# Nanobody mutations against ClpS

The target is the ATP-dependent Clp protease adapter protein ClpS from an unclassified Rhizobium.

Target sequence: MSDNDVVLKPKTKIKPKLEKPKLYKVMLFNDDYTPREFVTMVLKAVFKMSEGAGYRIMLTAHKMGSSVVVVCTKDIAETKVKEAMDYAKEAGFPLMLTAEPEE

Starting nanobody, numbered sequentially along the chain: QVQLQESGGGLVQPGGSLRLSCAASGDVFSIGLIGWYRQSPGKQRELVATIFSSGSTHHVYSVKGRFTISRENAKNAWYLQMNSLKPEDTGVYYCHAVTDTMRNSWGQGTQVTVSS

Predicted starting complex, target first:
Amino acid sequence: MSDNDVVLKPKTKIKPKLEKPKLYKVMLFNDDYTPREFVTMVLKAVFKMSEGAGYRIMLTAHKMGSSVVVVCTKDIAETKVKEAMDYAKEAGFPLMLTAEPEE
Amino acid sequence: QVQLQESGGGLVQPGGSLRLSCAASGDVFSIGLIGWYRQSPGKQRELVATIFSSGSTHHVYSVKGRFTISRENAKNAWYLQMNSLKPEDTGVYYCHAVTDTMRNSWGQGTQVTVSS
């Protein structure tokens, strides 16, 4: 339905706005012990990133101390953070990610 | 599934060398990395070295310059060349595979003993 439809009520039209879901950013943090290729593997496998996108996020974290991986809903962000960190723990690397509210 | 089998462990004098082998079978094309881990008596299992499907390698500081991880593409086999062995290198060495979907596989381990 168009917001400009004025069928039987020519004077007043209430334009509803859909409320955006609350968003969380997944942050990746730099450390000196996790190999770069392992970080990229996690970003590809857990966050479905291309090789190039994963590499750029990894490099940003290396240079700036941290990087935003994705912005998504709370449940998805928390699930993916746990999955990524569990893989890293099993492989013996101290990789750190967080899920943080964007607002 | 990926199955791993280690071999090449044994008893060696300090300063000696061993080469460990890891043979993989099953879904070997899915392997994204192979790692070697060791567990010394009374300690937790620790990473020693990693090789990625790209050929890039990573060695922990305590073995850098003495151990070399490598692979033989034609045989689905990976190696840990261990030189200048020390008594502190004694332990059970495990081969570890992580797939491109982050599935883990471990071998049964091979004993390395460095003793006079």

All structures and outcomes here are unverified computational predictions, not measurements.

1. G32Y/S54Y sharply reduced predicted binding. Gly32 in the nanobody's CDR1 had grazed target Met41, and Ser54 in CDR2 had hydrogen-bonded to target Glu37. Tyrosines may have crowded these sites, but the mutant could not be placed reliably. The starting design remained the running best.

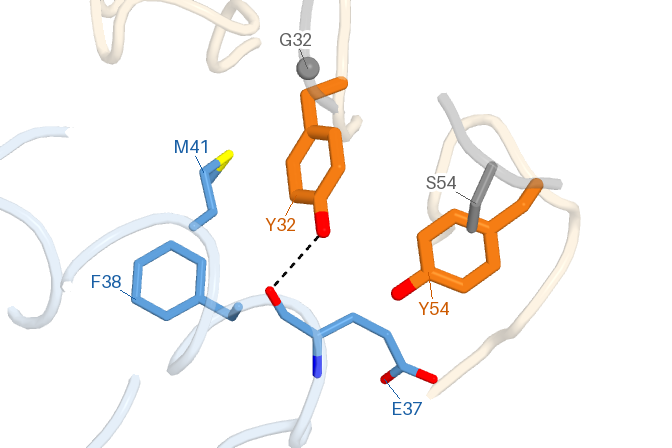
G32Y/S54Y near target Glu37, Phe38 and Met41, with old side chains gray, new ones orange and target residues blue. These views use one predicted model apiece and draw its polar contacts as dashes; the discussion ignores those that don't recur across predictions.

2. With L33A/M102L, predicted affinity fell. Leu33 in CDR1 and Met102 in CDR3 had both rested against target Phe38 and Met41, with Met102 extending to Ala45 and Tyr87. Shorter side chains might cover this hydrophobic surface less well, though the binding mode was uncertain. Neither mutation was kept.

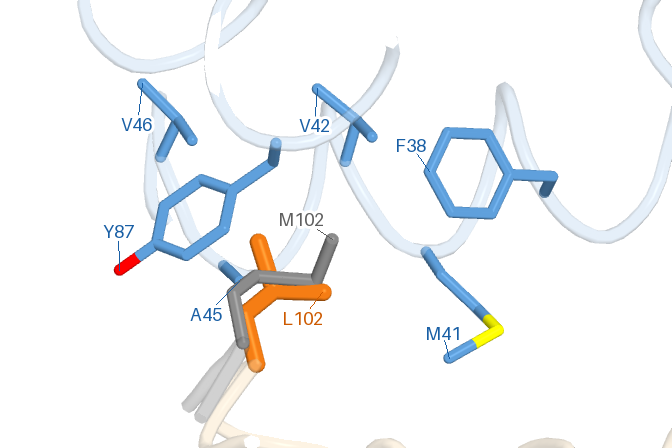
M102L with target Phe38, Met41, Val42, Ala45, Val46 and Tyr87.

3. Predicted affinity decreased steeply for G32V/L33W, which was discarded. Both mutations added bulk where CDR1 had met target Met41 and, through Leu33, Phe38. Crowding was plausible, but no dependable model of the complex emerged to confirm it.

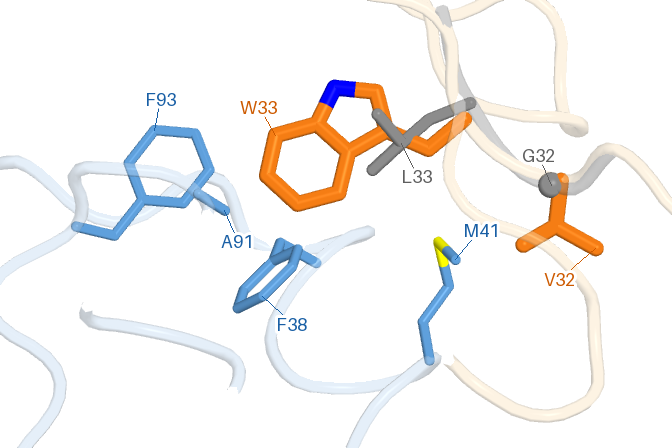
G32V/L33W laid onto the earlier design's pose, with target Phe38, Met41, Ala91 and Phe93.

4. G32L/T50Y reduced predicted binding and was also dropped. Gly32 and CDR2's Thr50 had only brushed target Met41 and Phe93, respectively. Larger side chains left the pose unresolved, suggesting that a light contact need not mean spare room.

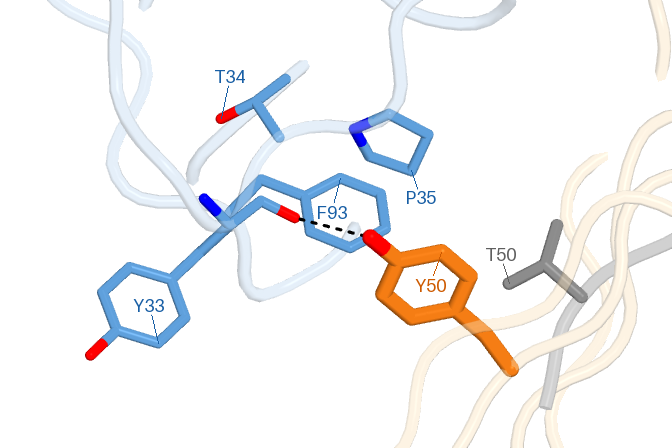
T50Y with target Tyr33, Thr34, Pro35 and Phe93.

5. L33M/N104H improved predicted binding and became the running best. Flexible Met33 kept leucine's contacts with target Phe38 and Met41 and also reached Phe93. In CDR3, His104 gave up asparagine's hydrogen bond to target Glu90 but lay against Tyr87, Glu90 and Ala91. Nanobody His96, Val98 and Met102 gained contacts with target Ala91, Met41 and Val42, respectively. Broader packing probably helped, though neither mutation could be credited alone.

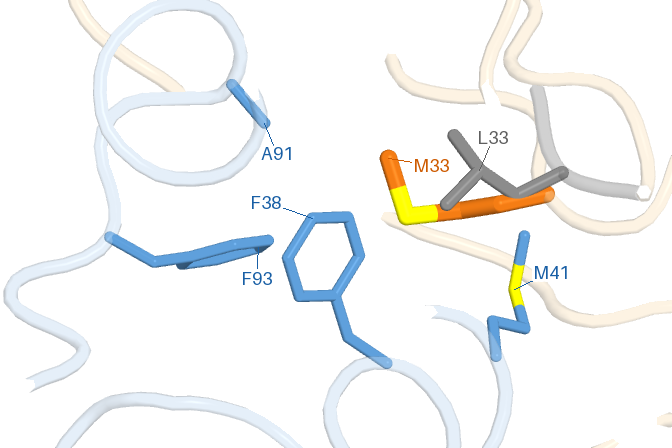
L33M with target Phe38, Met41, Ala91 and Phe93.

6. Predicted affinity rose substantially with T101S/H104Q, making it the running best. Ser101 in CDR3 skimmed target Ala45 and Tyr87, as threonine had. Gln104 lost histidine's packing against target Tyr87 and Ala91, stayed against Glu90, and hydrogen-bonded to the Tyr87 backbone. That bond from a long, flexible amide was a plausible contributor, although the mutations were not separated.

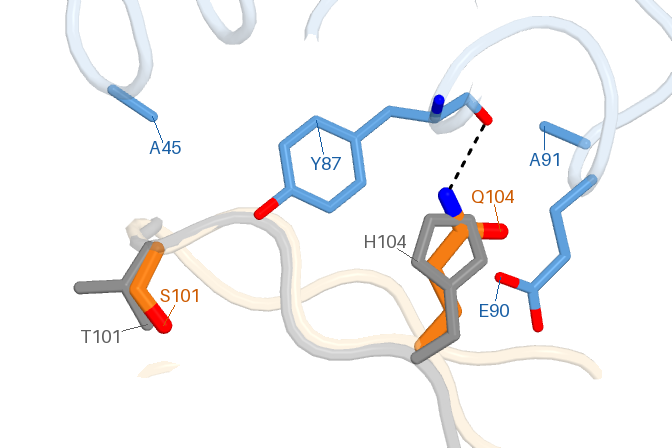
T101S/H104Q with target Ala45, Tyr87, Glu90 and Ala91.

7. F52E/S101A greatly reduced predicted binding and was not kept. Phe52 in CDR2 had covered target Pro35, Glu37, Phe38 and Met41. Glu52 retained only Glu37, bringing negative charges together, and nanobody Ser54 lost its bond to that residue. Ala101 stayed peripheral, so lost packing and repulsion at position 52 seemed the likelier causes.

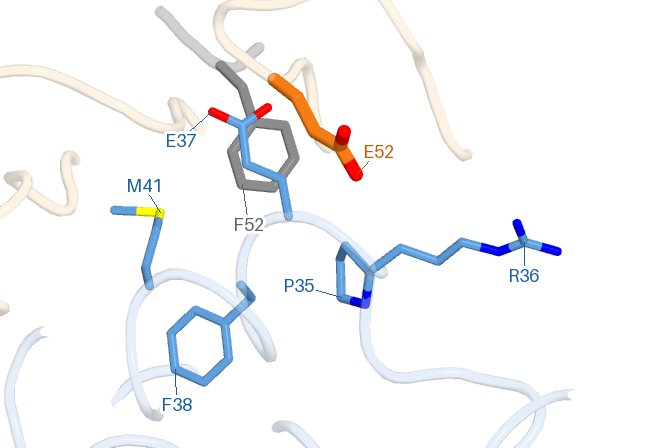
F52E with target Pro35, Arg36, Glu37, Phe38 and Met41.

8. For F52E/V98W, predicted affinity fell sharply, leaving the running best in place. Trp98 in CDR3 traded valine's contact with target Met41 for Phe38, Tyr87 and Ala91. Glu52 touched target Pro35 and bonded to the Glu37 backbone, but again sat near its carboxylate. Nanobody Ser53 replaced Ser56 in bonding to Glu37, while Met33 left target Met41. The new contacts apparently could not offset the losses and the repulsion.

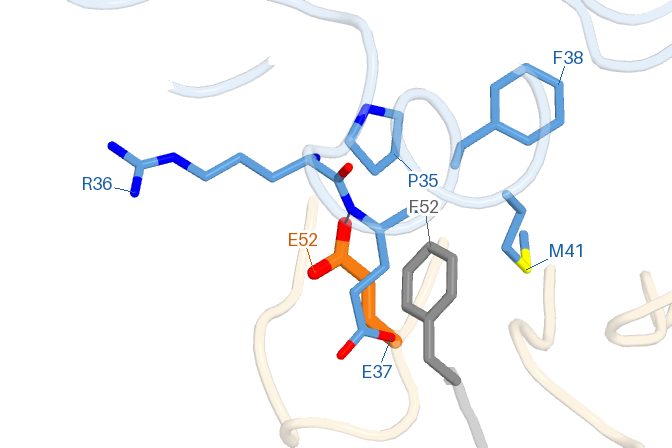
F52E alongside target Pro35, Arg36, Glu37, Phe38 and Met41.

9. M33V/S54Y brought a large decrease in predicted affinity and was set aside. Short, branched valine might not span target Phe38, Met41 and Phe93 as Met33 had, and tyrosine again displaced a serine that bonded to Glu37. With no trustworthy pose, either could have been responsible.

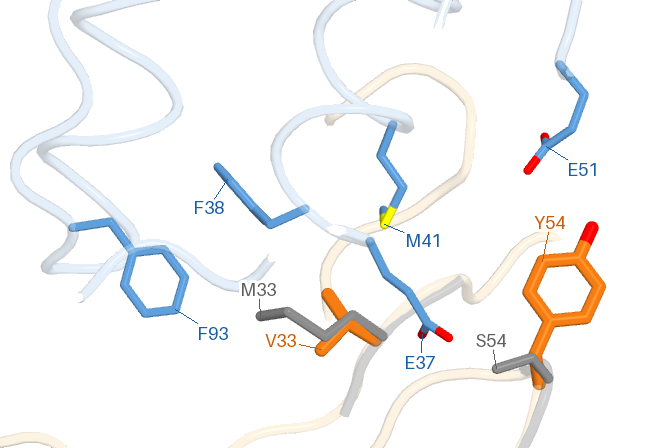
M33V/S54Y with target Glu37, Phe38, Met41, Glu51 and Phe93.

10. F52Y/S101F left predicted binding essentially unchanged and was not adopted. Tyr52 held target Glu37 and Met41 but lost Pro35 and Phe38, while Phe101 only grazed Tyr87. Nanobody Ser56 gained packing against target Glu37, and Met33 slipped off Phe93. A similar ring at position 52 appeared tolerable despite the narrower contact.

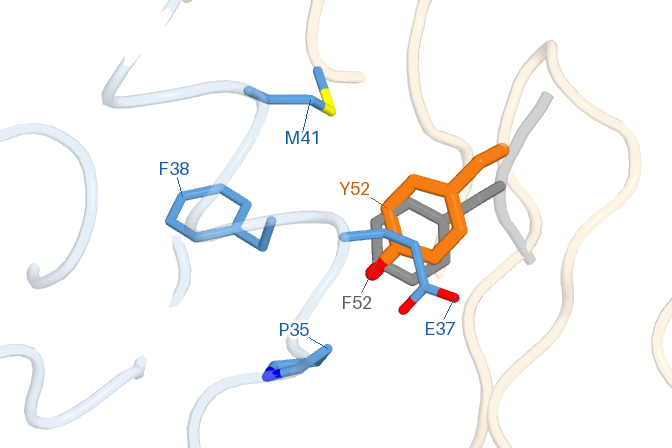
F52Y with target Pro35, Glu37, Phe38 and Met41.

11. Predicted affinity decreased with F52W/D100Y, so it was dropped. Trp52 preserved phenylalanine's contacts, and Tyr100 in CDR3 added only a glancing touch of target Met41 to that of Ala45. However, nanobody Met33 lost target Phe38 and Met41, and Ser54 lost its bond to Glu37. The larger indole may have displaced its neighbors.

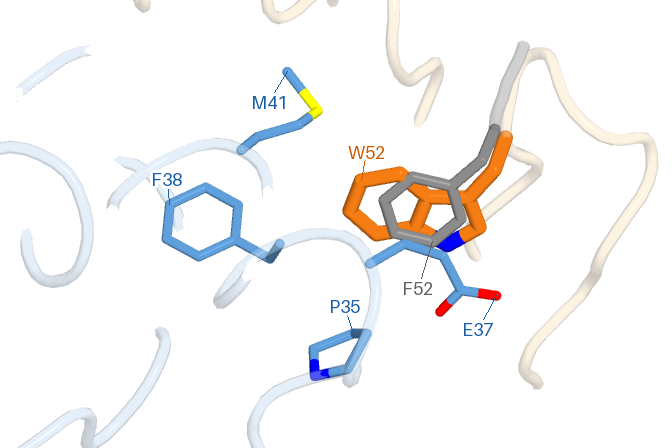
F52W with target Pro35, Glu37, Phe38 and Met41.

12. F52E/S54T markedly reduced predicted binding and was discarded. Glu52 bonded to the backbone of target Glu37 but lost Pro35, Phe38 and Met41. Neither Thr54 nor Ser56 of the nanobody kept its hydrogen bond to Glu37. The recurring loss with different partner mutations implicated an acid at position 52, beside the target's own.

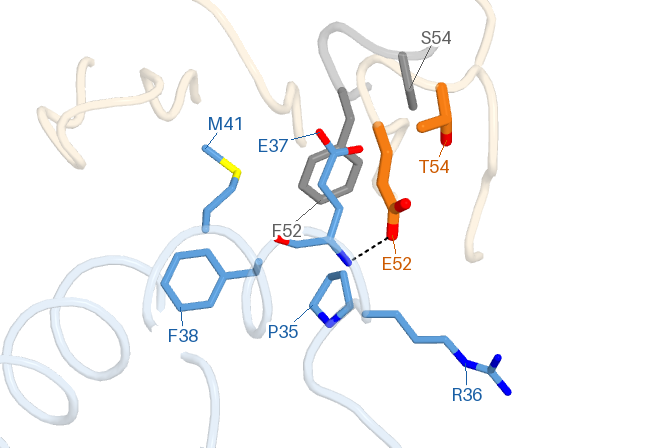
F52E/S54T with target Pro35, Arg36, Glu37, Phe38 and Met41.

13. Predicted affinity held about level with T99Y/D100E, and the running best stood. Tyr99 in CDR3 brushed target Met41 as threonine had, while Glu100 skimmed Met41 as well as Ala45. These positions seemed too peripheral for extra size to matter much.

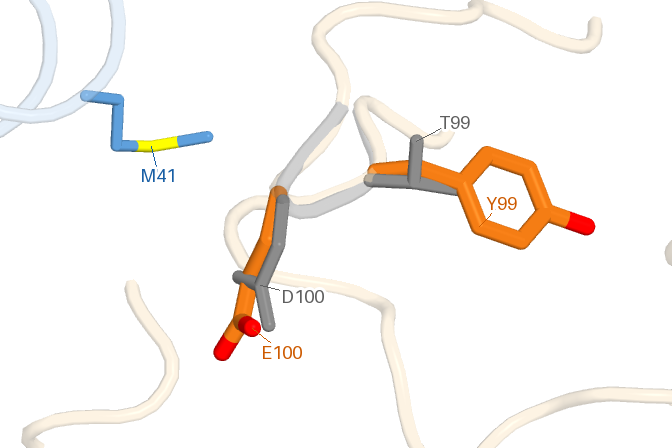
T99Y/D100E near target Met41.

14. With F52L/S56T, predicted affinity fell steeply, and neither mutation was retained. Leu52 kept target Glu37 and Met41 and reached Glu51, but lost Pro35 and Phe38. Hydrogen bonds from nanobody positions 54 and 56 to Glu37 disappeared. Leucine's hydrophobicity may have been a poor substitute for a flat ring.

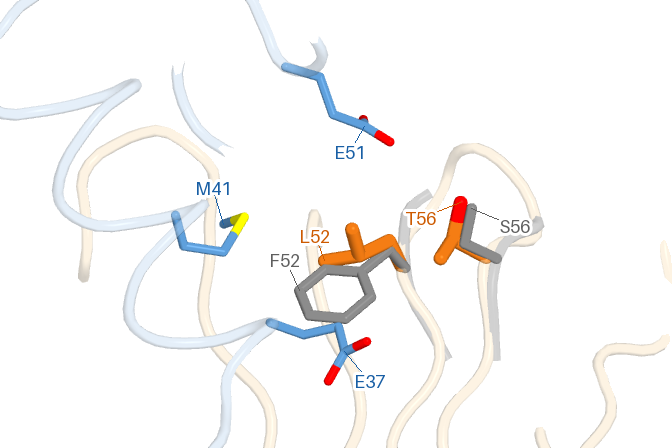
F52L/S56T with target Glu37, Met41 and Glu51, the old binder laid onto the new pose.

15. M102F/Q104F made little difference to predicted binding and was not carried forward. Phe102 covered the same target residues as methionine: Phe38, Met41, Val42, Ala45 and Tyr87. Phe104 lay against target Tyr87 and Glu90 without glutamine's backbone bond. Nanobody Ser54, His96 and Val98 also lost interactions. Aromatic packing may have compensated, so the Gln104 bond did not appear indispensable.

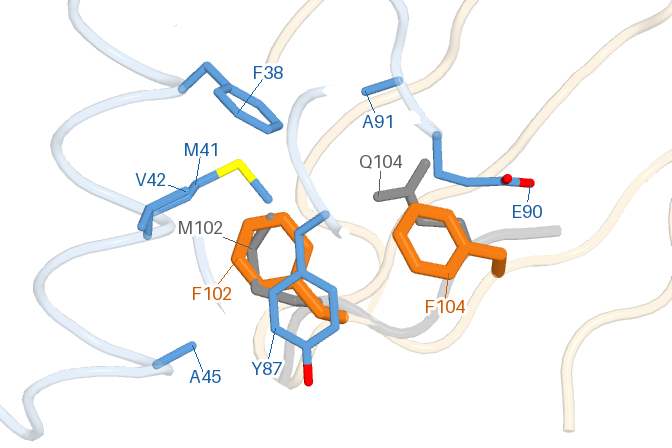
M102F/Q104F with target Phe38, Met41, Val42, Ala45, Tyr87, Glu90 and Ala91.

16. Predicted binding was greatly reduced by F52I/S56Y, which was dropped. Ile52 touched only target Glu37, abandoning Pro35, Phe38 and Met41. Tyr56 lost serine's bond to Glu37 and found no lasting partner. Again, an aliphatic side chain seemed unable to replace the ring at position 52.

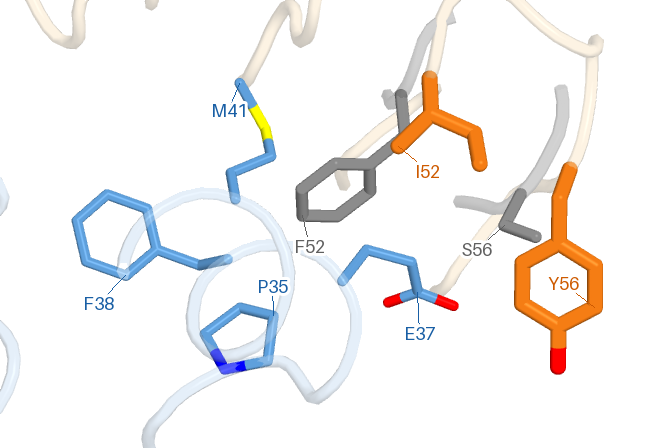
F52I/S56Y with target Pro35, Glu37, Phe38 and Met41.

17. S54G/S56I increased predicted affinity and became the running best. Both serine bonds to target Glu37 vanished. Gly54 made no persistent contact, but Ile56 leaned against Glu37, and nanobody His58 formed a hydrogen bond to it. This arrangement presumably outweighed the lost bonds and Met33's departure from target Phe38, though each mutation's share was unknown.

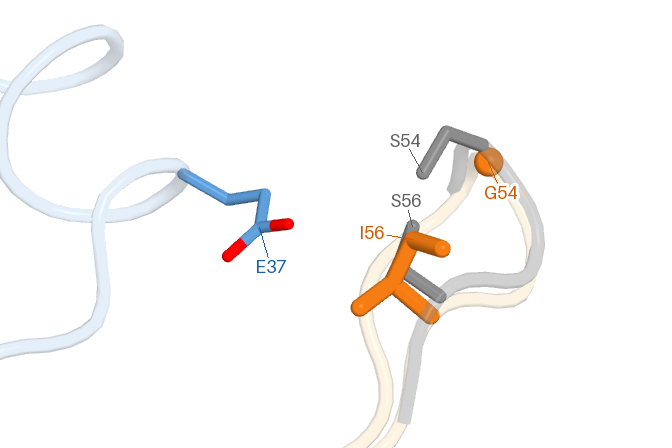
S54G/S56I near target Glu37.

That mutant was the overall best, with a confidently modelled interface and much higher predicted affinity than the start. It carried L33M/S54G/S56I/T101S/N104Q.

Final sequence: QVQLQESGGGLVQPGGSLRLSCAASGDVFSIGMIGWYRQSPGKQRELVATIFSGGITHHVYSVKGRFTISRENAKNAWYLQMNSLKPEDTGVYYCHAVTDSMRQSWGQGTQVTVSS

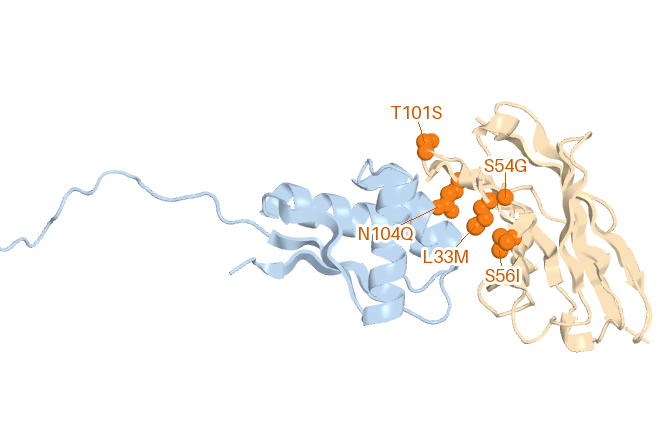
The final complex, with the target pale blue, the nanobody pale orange and side chains that differ from the start as orange spheres.

Overall, the predictions favored covering the target's hydrophobic surface around Phe38 and Met41 from both CDR2 and CDR3. Nanobody position 52 called for phenylalanine or tyrosine, and position 102 for methionine or phenylalanine. Methionine suited position 33, reaching target Met41 and Phe93, with nanobody Val98 also against Met41.

At the polar edges, the favored design met target Glu37 with Ile56 packing and a His58 hydrogen bond, and the target's Tyr87 backbone with Gln104. Framework residues completed the interface: nanobody Tyr37 bonded to the target's Ala91 backbone, Trp106 bonded to Glu90, and Leu47 rested on Phe93.

The predictions argued most strongly against an acid or a branched aliphatic residue at nanobody position 52. More tentatively, since mutations came in pairs, they disfavored tryptophan there, larger residues at 32, tyrosine at 54, and alanine, valine or tryptophan at 33. Added bulk at peripheral positions 99 to 101 offered no evident predicted benefit.